Researcher: The target is a pentapeptide repeat-containing protein from Cyanobacteriota: MFNQPLHSARELLVRYRSGERAFKGAYLEGVNLQGTRLKRVNLIGANLIRADLSGANLYGANLSGADLSYANLKGTYLASANLTGANLNGTNQDEADFDGAIMPDGRIRWSGLEPTEYRSAS

The starting binder is a nanobody, numbered sequentially along its chain: EVQLVESGGGVVQPGGSLRLSCAASGFTISSYDMYWYRQAAGIERELIAYIFGSGITGYVDSVKGRFTISRDNSENTMYLQMNSLRAEDTGLYYCARDSRPSTGSVAEVGSYDHWGQGTLVTVSS

Co-folded model of the target and the binder:
């Protein structure tokens, strides 16, 4: 695709819109990705320390080994995401959706499937 | 009113050069992220180059080293210099503006880009 380092979260979004999905090891510390659409993005091993991912759509994303420490995950859609080995220390997970996600310890989280209660299962 | 008008397309031989222009009105070109797309017959429109308000540029691998995106802020115009043209470069070339201003922080991507009408580039021997 563009085969060049990312300089910003905005560059990530532009390249994602063009069809690029592979951003392994991306340096995205402190970036604002609030409300963005990043379904099935590959962010293996990415640095997302203190990133704002609130309300972002990360359905089916691969975040294995990513450092999300102190990130804002409020209302983040992480259903079916791979978070194996990810660092979630200090995150805000209020209203986040982890249904079917592989959690950092490798176990799959299930929400229990009550529609009204589902979206706030964080 | 935002308008983008592409020009500079034409017929060239393989190995030739063209310079496309994208004249912008209704906004300041350096305040927005700007794009070049191309569309070959029967294929979806593809992003080939971008220039951000900051000046950061990017190119898809198929054009890297042959195409150069630039802008002239005093003329409020973006350019695409196309060198070493190949038959696969044939297509309709569009400029586009992001829906949101280029700021120091990430803005939500969610609106329409603004598009020009396109300018046709034909590379044939």
């Amino acid at each position: 695709m563009f085969n060049q380092p990312l300089h910003s979260a905005r560059e990530l979004l532009v390249r994602y819109r063009s069809g690029e999905r592979a951003f392994k090891g991306a340096y995205l510390e402190g970036v604002n990705l609030q409300g963005t659409r990043l379904k099935r993005v590959n962010l293996i091993g990415a640095n997302l320390i203190r990133a704002d991912l609130s309300g972002a759509n990360l359905y089916g994303a691969n975040l294995s080994g990513a450092d999300l420490s102190y990130a804002n995950l409020k209302g983040t859609y992480l259903a079916s995401a791979n978070l194996t080995g990810a660092n979630l220390n200090g995150t805000n997970q209020d209203e986040a959706d982890f249904d079917g996600a592989i959690m950092p310890d490798g176990r799959i989280r299930w929400s229990g499937l009550e529609p009204t209660e589902y979206r706030s299962a964080s | 009113e935002v308008q983008l008008v592409e020009s500079g397309g034409g017929v060239v031989q393989p190995g030739g050069s063209l310079r496309l222009s994208c004249a912008a009105s209704g906004f300041t070109i350096s305040s927005y992220d700007m794009y070049w797309y191309r569309q070959a017959a029967g294929i979806e429109r593809e992003l080939i180059a971008y220039i951000f308000g900051s000046g950061i540029t990017g190119y898809v691998d198929s054009v890297k080293g042959r195409f150069t995106i630039s802008r002239d802020n005093s003329e409020n115009t973006m350019y695409l210099q196309m060198n070493s043209l190949r038959a696969e470069d044939t297509g309709l070339y569009y400029c586009a503006r992001d829906s949101r201003p280029s700021t120091g922080s990430v803005a939500e991507v969610g609106s329409y880009d603004h598009w020009g009408q396109g300018t046709l580039v034909t590379v044939s021997s």

Modeller: All structures and binding effects here are computed predictions, not experimental measurements.

Researcher: What verdict would you give the first trial, Y35L in CDR1?

Modeller: Very unfavourable; predicted binding drops sharply. The binder's Tyr35 rests against target Val14, and with leucine no reliable binding arrangement emerges. The shorter side chain may not reach that hydrophobic spot.

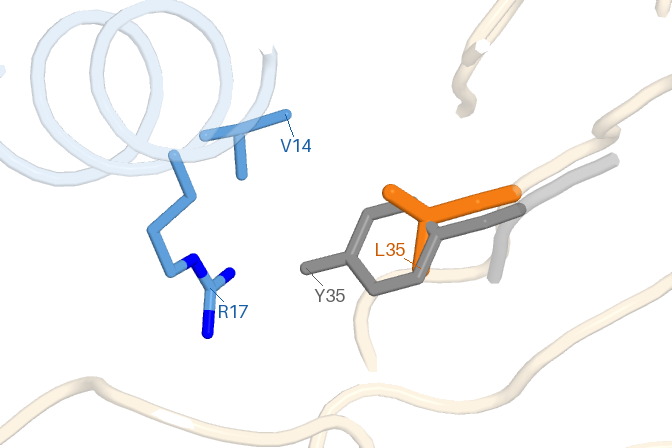
Y35L beside target Val14 and Arg17, with the old side chain gray, the new one orange and target residues blue. Only one of the repeated predictions is pictured each time, with dashes for its possible hydrogen bonds; the text follows the consensus of the predictions, so the two can differ.

Researcher: Is binding impaired by Y35L/P101A, again on the starting design?

Modeller: Yes, severely, in the prediction. Pro101 in CDR3 only grazes target Arg10, and replacing it fails to rescue Leu35: the complex remains uncertain.

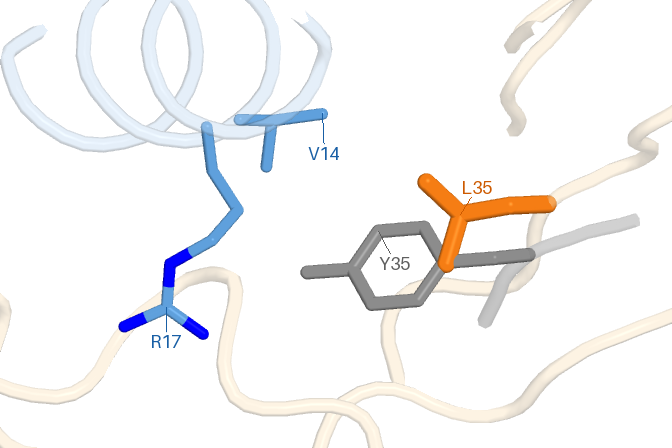
Y35L from the paired mutation, with target Val14 and Arg17.

Researcher: Is the Y50A variant a weaker or stronger partner?

Modeller: Much weaker, the model suggests. Tyr50 in CDR2 lies against target Phe2, Glu11, Val14 and Arg15 and hydrogen-bonds to Gln4 and Glu11. Alanine has neither ring nor hydroxyl, which probably explains why the binder finds no convincing fit.

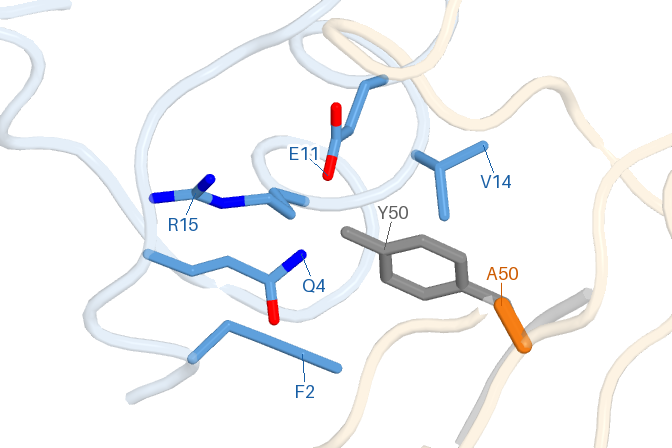
Y50A overlaid on the earlier pose, with target Phe2, Gln4, Glu11, Val14 and Arg15.

Researcher: Is binding worse or better with R100Y/D113F in CDR3?

Modeller: Better, as predicted, making this the best design so far. Neither position touches the target consistently, before or after. Elsewhere, binder Ser111 gains a hydrogen bond to target Arg17, while binder Ile56 leaves target His7. Trading two charges for aromatic rings may reshape the loop, but this trial cannot separate their effects.

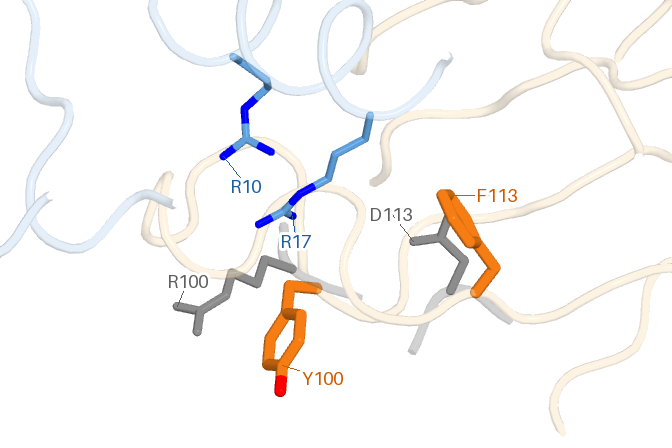
R100Y/D113F with target Arg10 and Arg17.

Researcher: How would you judge Y100R, which restores arginine but keeps Phe113?

Modeller: Strongly unfavourable; computed binding falls, and the docking becomes uncertain. So the binder's Tyr100 matters, at least alongside Phe113. It has no stable target contact to explain why, and both aromatics stay.

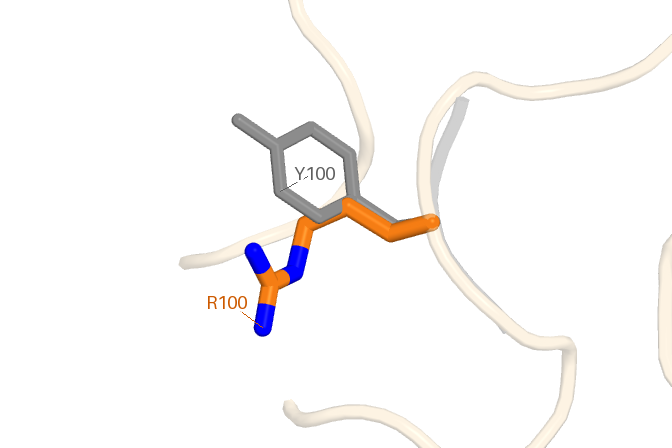
Y100R overlaid on the earlier pose.

Researcher: Does V106D impair binding?

Modeller: Yes, the predicted loss is large. Val106 in CDR3 sits against target Ala9, and aspartate yields no dependable complex. Placing a charge against that small nonpolar side chain is probably costly.

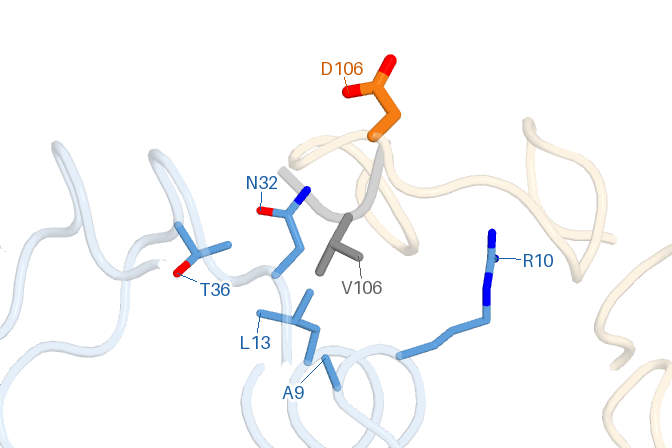
V106D with target Ala9, Arg10, Leu13, Asn32 and Thr36.

Researcher: Does T103Y make a weaker or stronger partner?

Modeller: Far weaker, by prediction. Thr103 in CDR3 just brushes target Arg10, and with tyrosine the binder has no clear placement. The ring may be too bulky for this part of the loop.

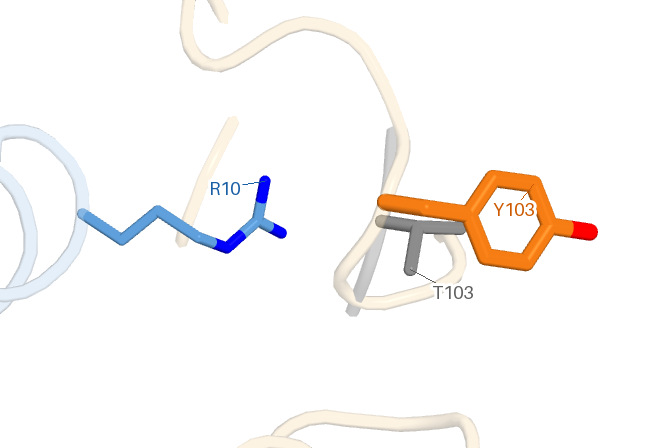
T103Y with target Arg10.

Researcher: Is binding worse or better with Y59V in CDR2?

Modeller: Worse, in the model. The binder's Tyr59 only skims target Met1, Phe2 and Gln4. Valine brings a backbone hydrogen bond with target Arg15, but binder Tyr50 and Phe52 both lose target Val14, and binder Thr57 loses its backbone bond with target Gln4. The tyrosine may help position its neighbours.

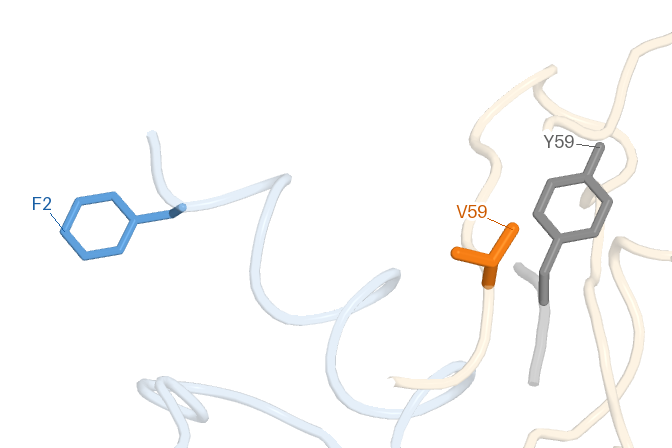
Y59V with target Phe2.

Researcher: What is your verdict on D33Q/F52E?

Modeller: Very unfavourable; expected binding plunges, with no trustworthy arrangement left. Asp33 in CDR1 forms a salt bridge with target Arg10, and Phe52 in CDR2 covers target Arg10, Glu11 and Val14. Glutamine removes the bridging charge, while glutamate would put an acid near Glu11. Either or both could be responsible.

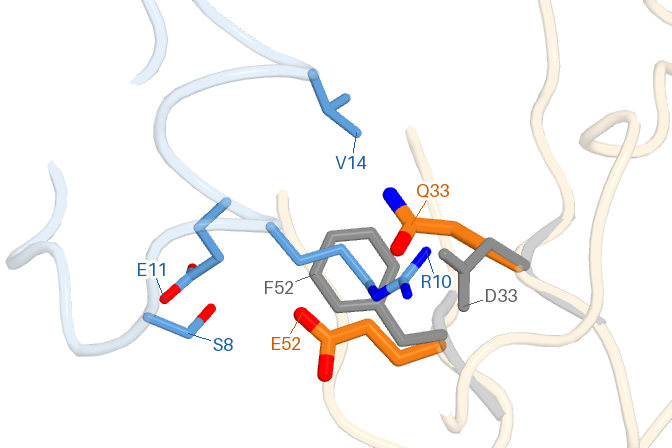
D33Q/F52E overlaid on the earlier pose, with target Ser8, Arg10, Glu11 and Val14.

Researcher: Is binding impaired by S111R in CDR3?

Modeller: Not at all; predicted binding is enhanced, and it joins R100Y/D113F in the best design so far. Serine's hydrogen bond to target Arg17 gives way to packing between the two arginines, and binder Ile56 regains target His7. Arginines can stack their flat ends, which may offset the repulsion between their charges.

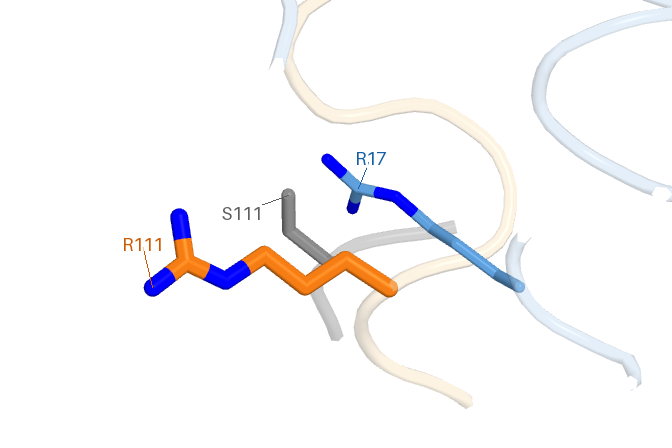
S111R with target Arg17.

Researcher: Is the T103Q/A107H variant a weaker or stronger partner?

Modeller: Weaker, it appears from the prediction. In CDR3, Gln103 grazes target Arg10 much as threonine does. The binder's Ala107 has a backbone hydrogen bond with target Arg17, whereas histidine leans on target Gly35 instead. Binder Tyr50 also loses target Val14. The loop may shift, though neither mutation can be blamed alone.

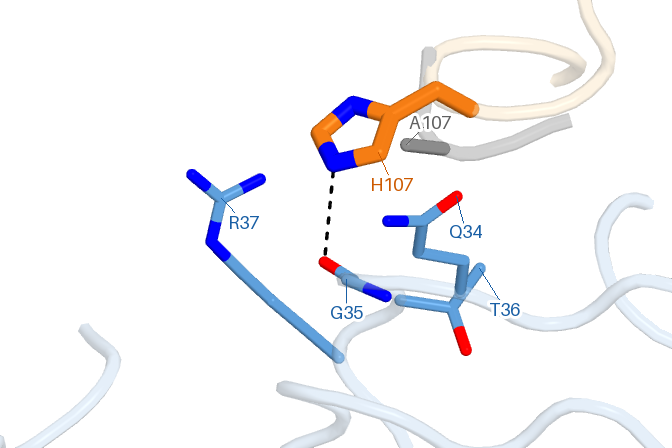
A107H with target Gln34, Gly35, Thr36 and Arg37.

Researcher: Is binding worse or better with Y50H?

Modeller: Much worse, as modelled, with no well-defined complex. Histidine keeps a ring, but a smaller, more polar one. Like alanine, it probably cannot span target Phe2, Val14 and Arg15 while hydrogen-bonding to Glu11.

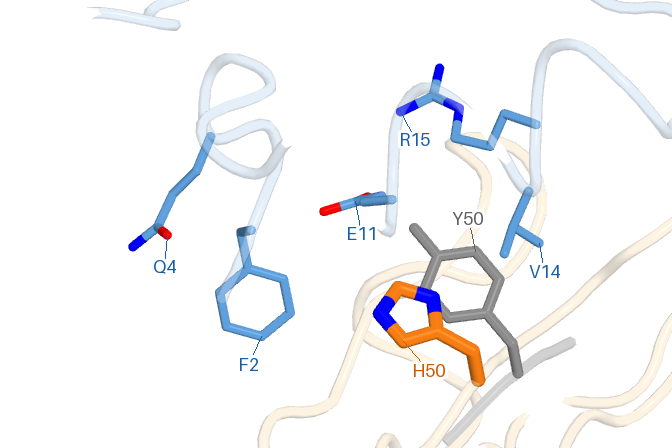
Y50H with target Phe2, Gln4, Glu11, Val14 and Arg15.

Researcher: What verdict does V109E get?

Modeller: Very unfavourable; computed binding goes far down. Val109 in CDR3 nestles against target Arg10 and Leu13 and has a backbone hydrogen bond with Arg17. Glutamate keeps no lasting contact. Binder Glu108 gains a salt bridge to Arg17, but binder Ala107 loses its bond there. The new ion pair apparently cannot replace the lost packing and backbone bonds.

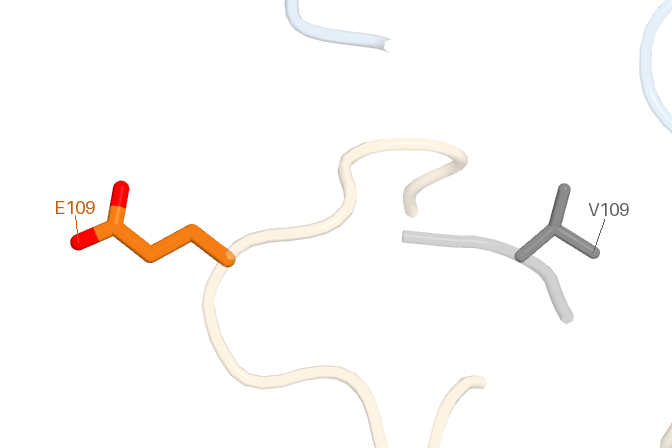
V109E, with the old binder overlaid on the new pose.

Researcher: Is binding impaired by T103D/G110L in CDR3?

Modeller: Yes, heavily, according to the model, which cannot place the binder reliably. Its Thr103 lightly touches target Arg10, and its Gly110 skirts target Val14 and Arg17. Leucine might crowd that space or strain the backbone, but the aspartate could also contribute.

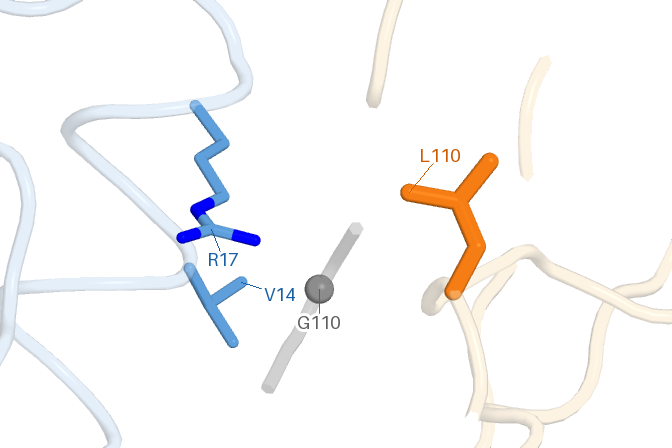
G110L overlaid on the earlier pose, with target Val14 and Arg17.

Researcher: Is the F52L variant a weaker or stronger partner?

Modeller: Stronger, the prediction suggests, so it is kept. Leucine stays against target Arg10 and Glu11 but gives up Val14, while binder Val106 gains contact with target Thr36. A smaller hydrophobic side chain in CDR2 may let CDR3 settle differently.

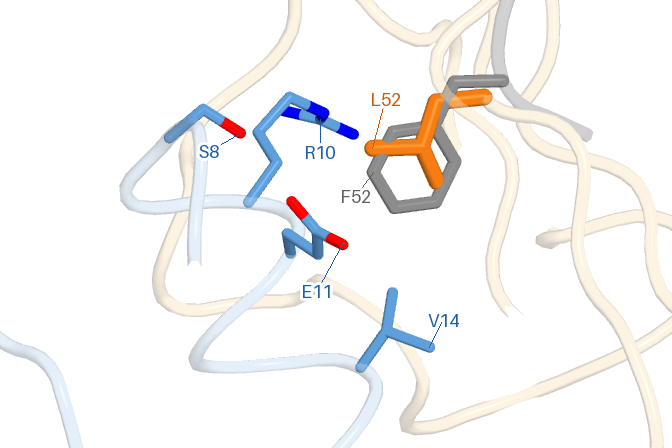
F52L with target Ser8, Arg10, Glu11 and Val14.

Researcher: Which design is best overall?

Modeller: The one carrying F52L/R100Y/S111R/D113F, predicted to bind far better than the start, with a confidently modelled interface: EVQLVESGGGVVQPGGSLRLSCAASGFTISSYDMYWYRQAAGIERELIAYILGSGITGYVDSVKGRFTISRDNSENTMYLQMNSLRAEDTGLYYCARDSYPSTGSVAEVGRYFHWGQGTLVTVSS

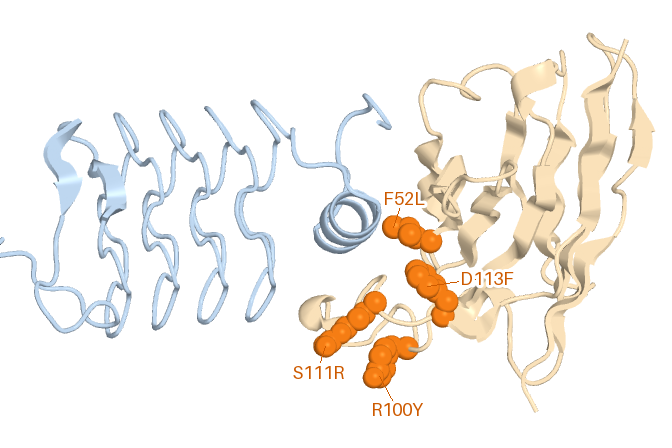
The final complex, with the target pale blue, the binder pale orange and the changed side chains as orange spheres.

Researcher: What does this target want from a binder?

Modeller: The predictions favour aromatic and nonpolar cover for the target helix around Arg10 to Arg15. Binder Tyr35 and Tyr50 meet target Val14, with Tyr50 also hydrogen-bonding to target Glu11. Binder Leu52 and Val109 add aliphatic packing on that helix, and binder Val106 meets target Thr36. Target Arg10 takes a salt bridge from binder Asp33 and backbone hydrogen bonds from CDR3, while target Arg17 accepts packing from binder Arg111. The binder's Tyr100, alongside Phe113, seems to help indirectly.

On the binder, the predictions argue against shrinking Tyr35, Tyr50 or Tyr59, putting acids at 106 or 109, or placing tyrosine at 103. Mutations at 33, 107 and 110, and an acid at 52, also call for caution, though that evidence comes only from pairs.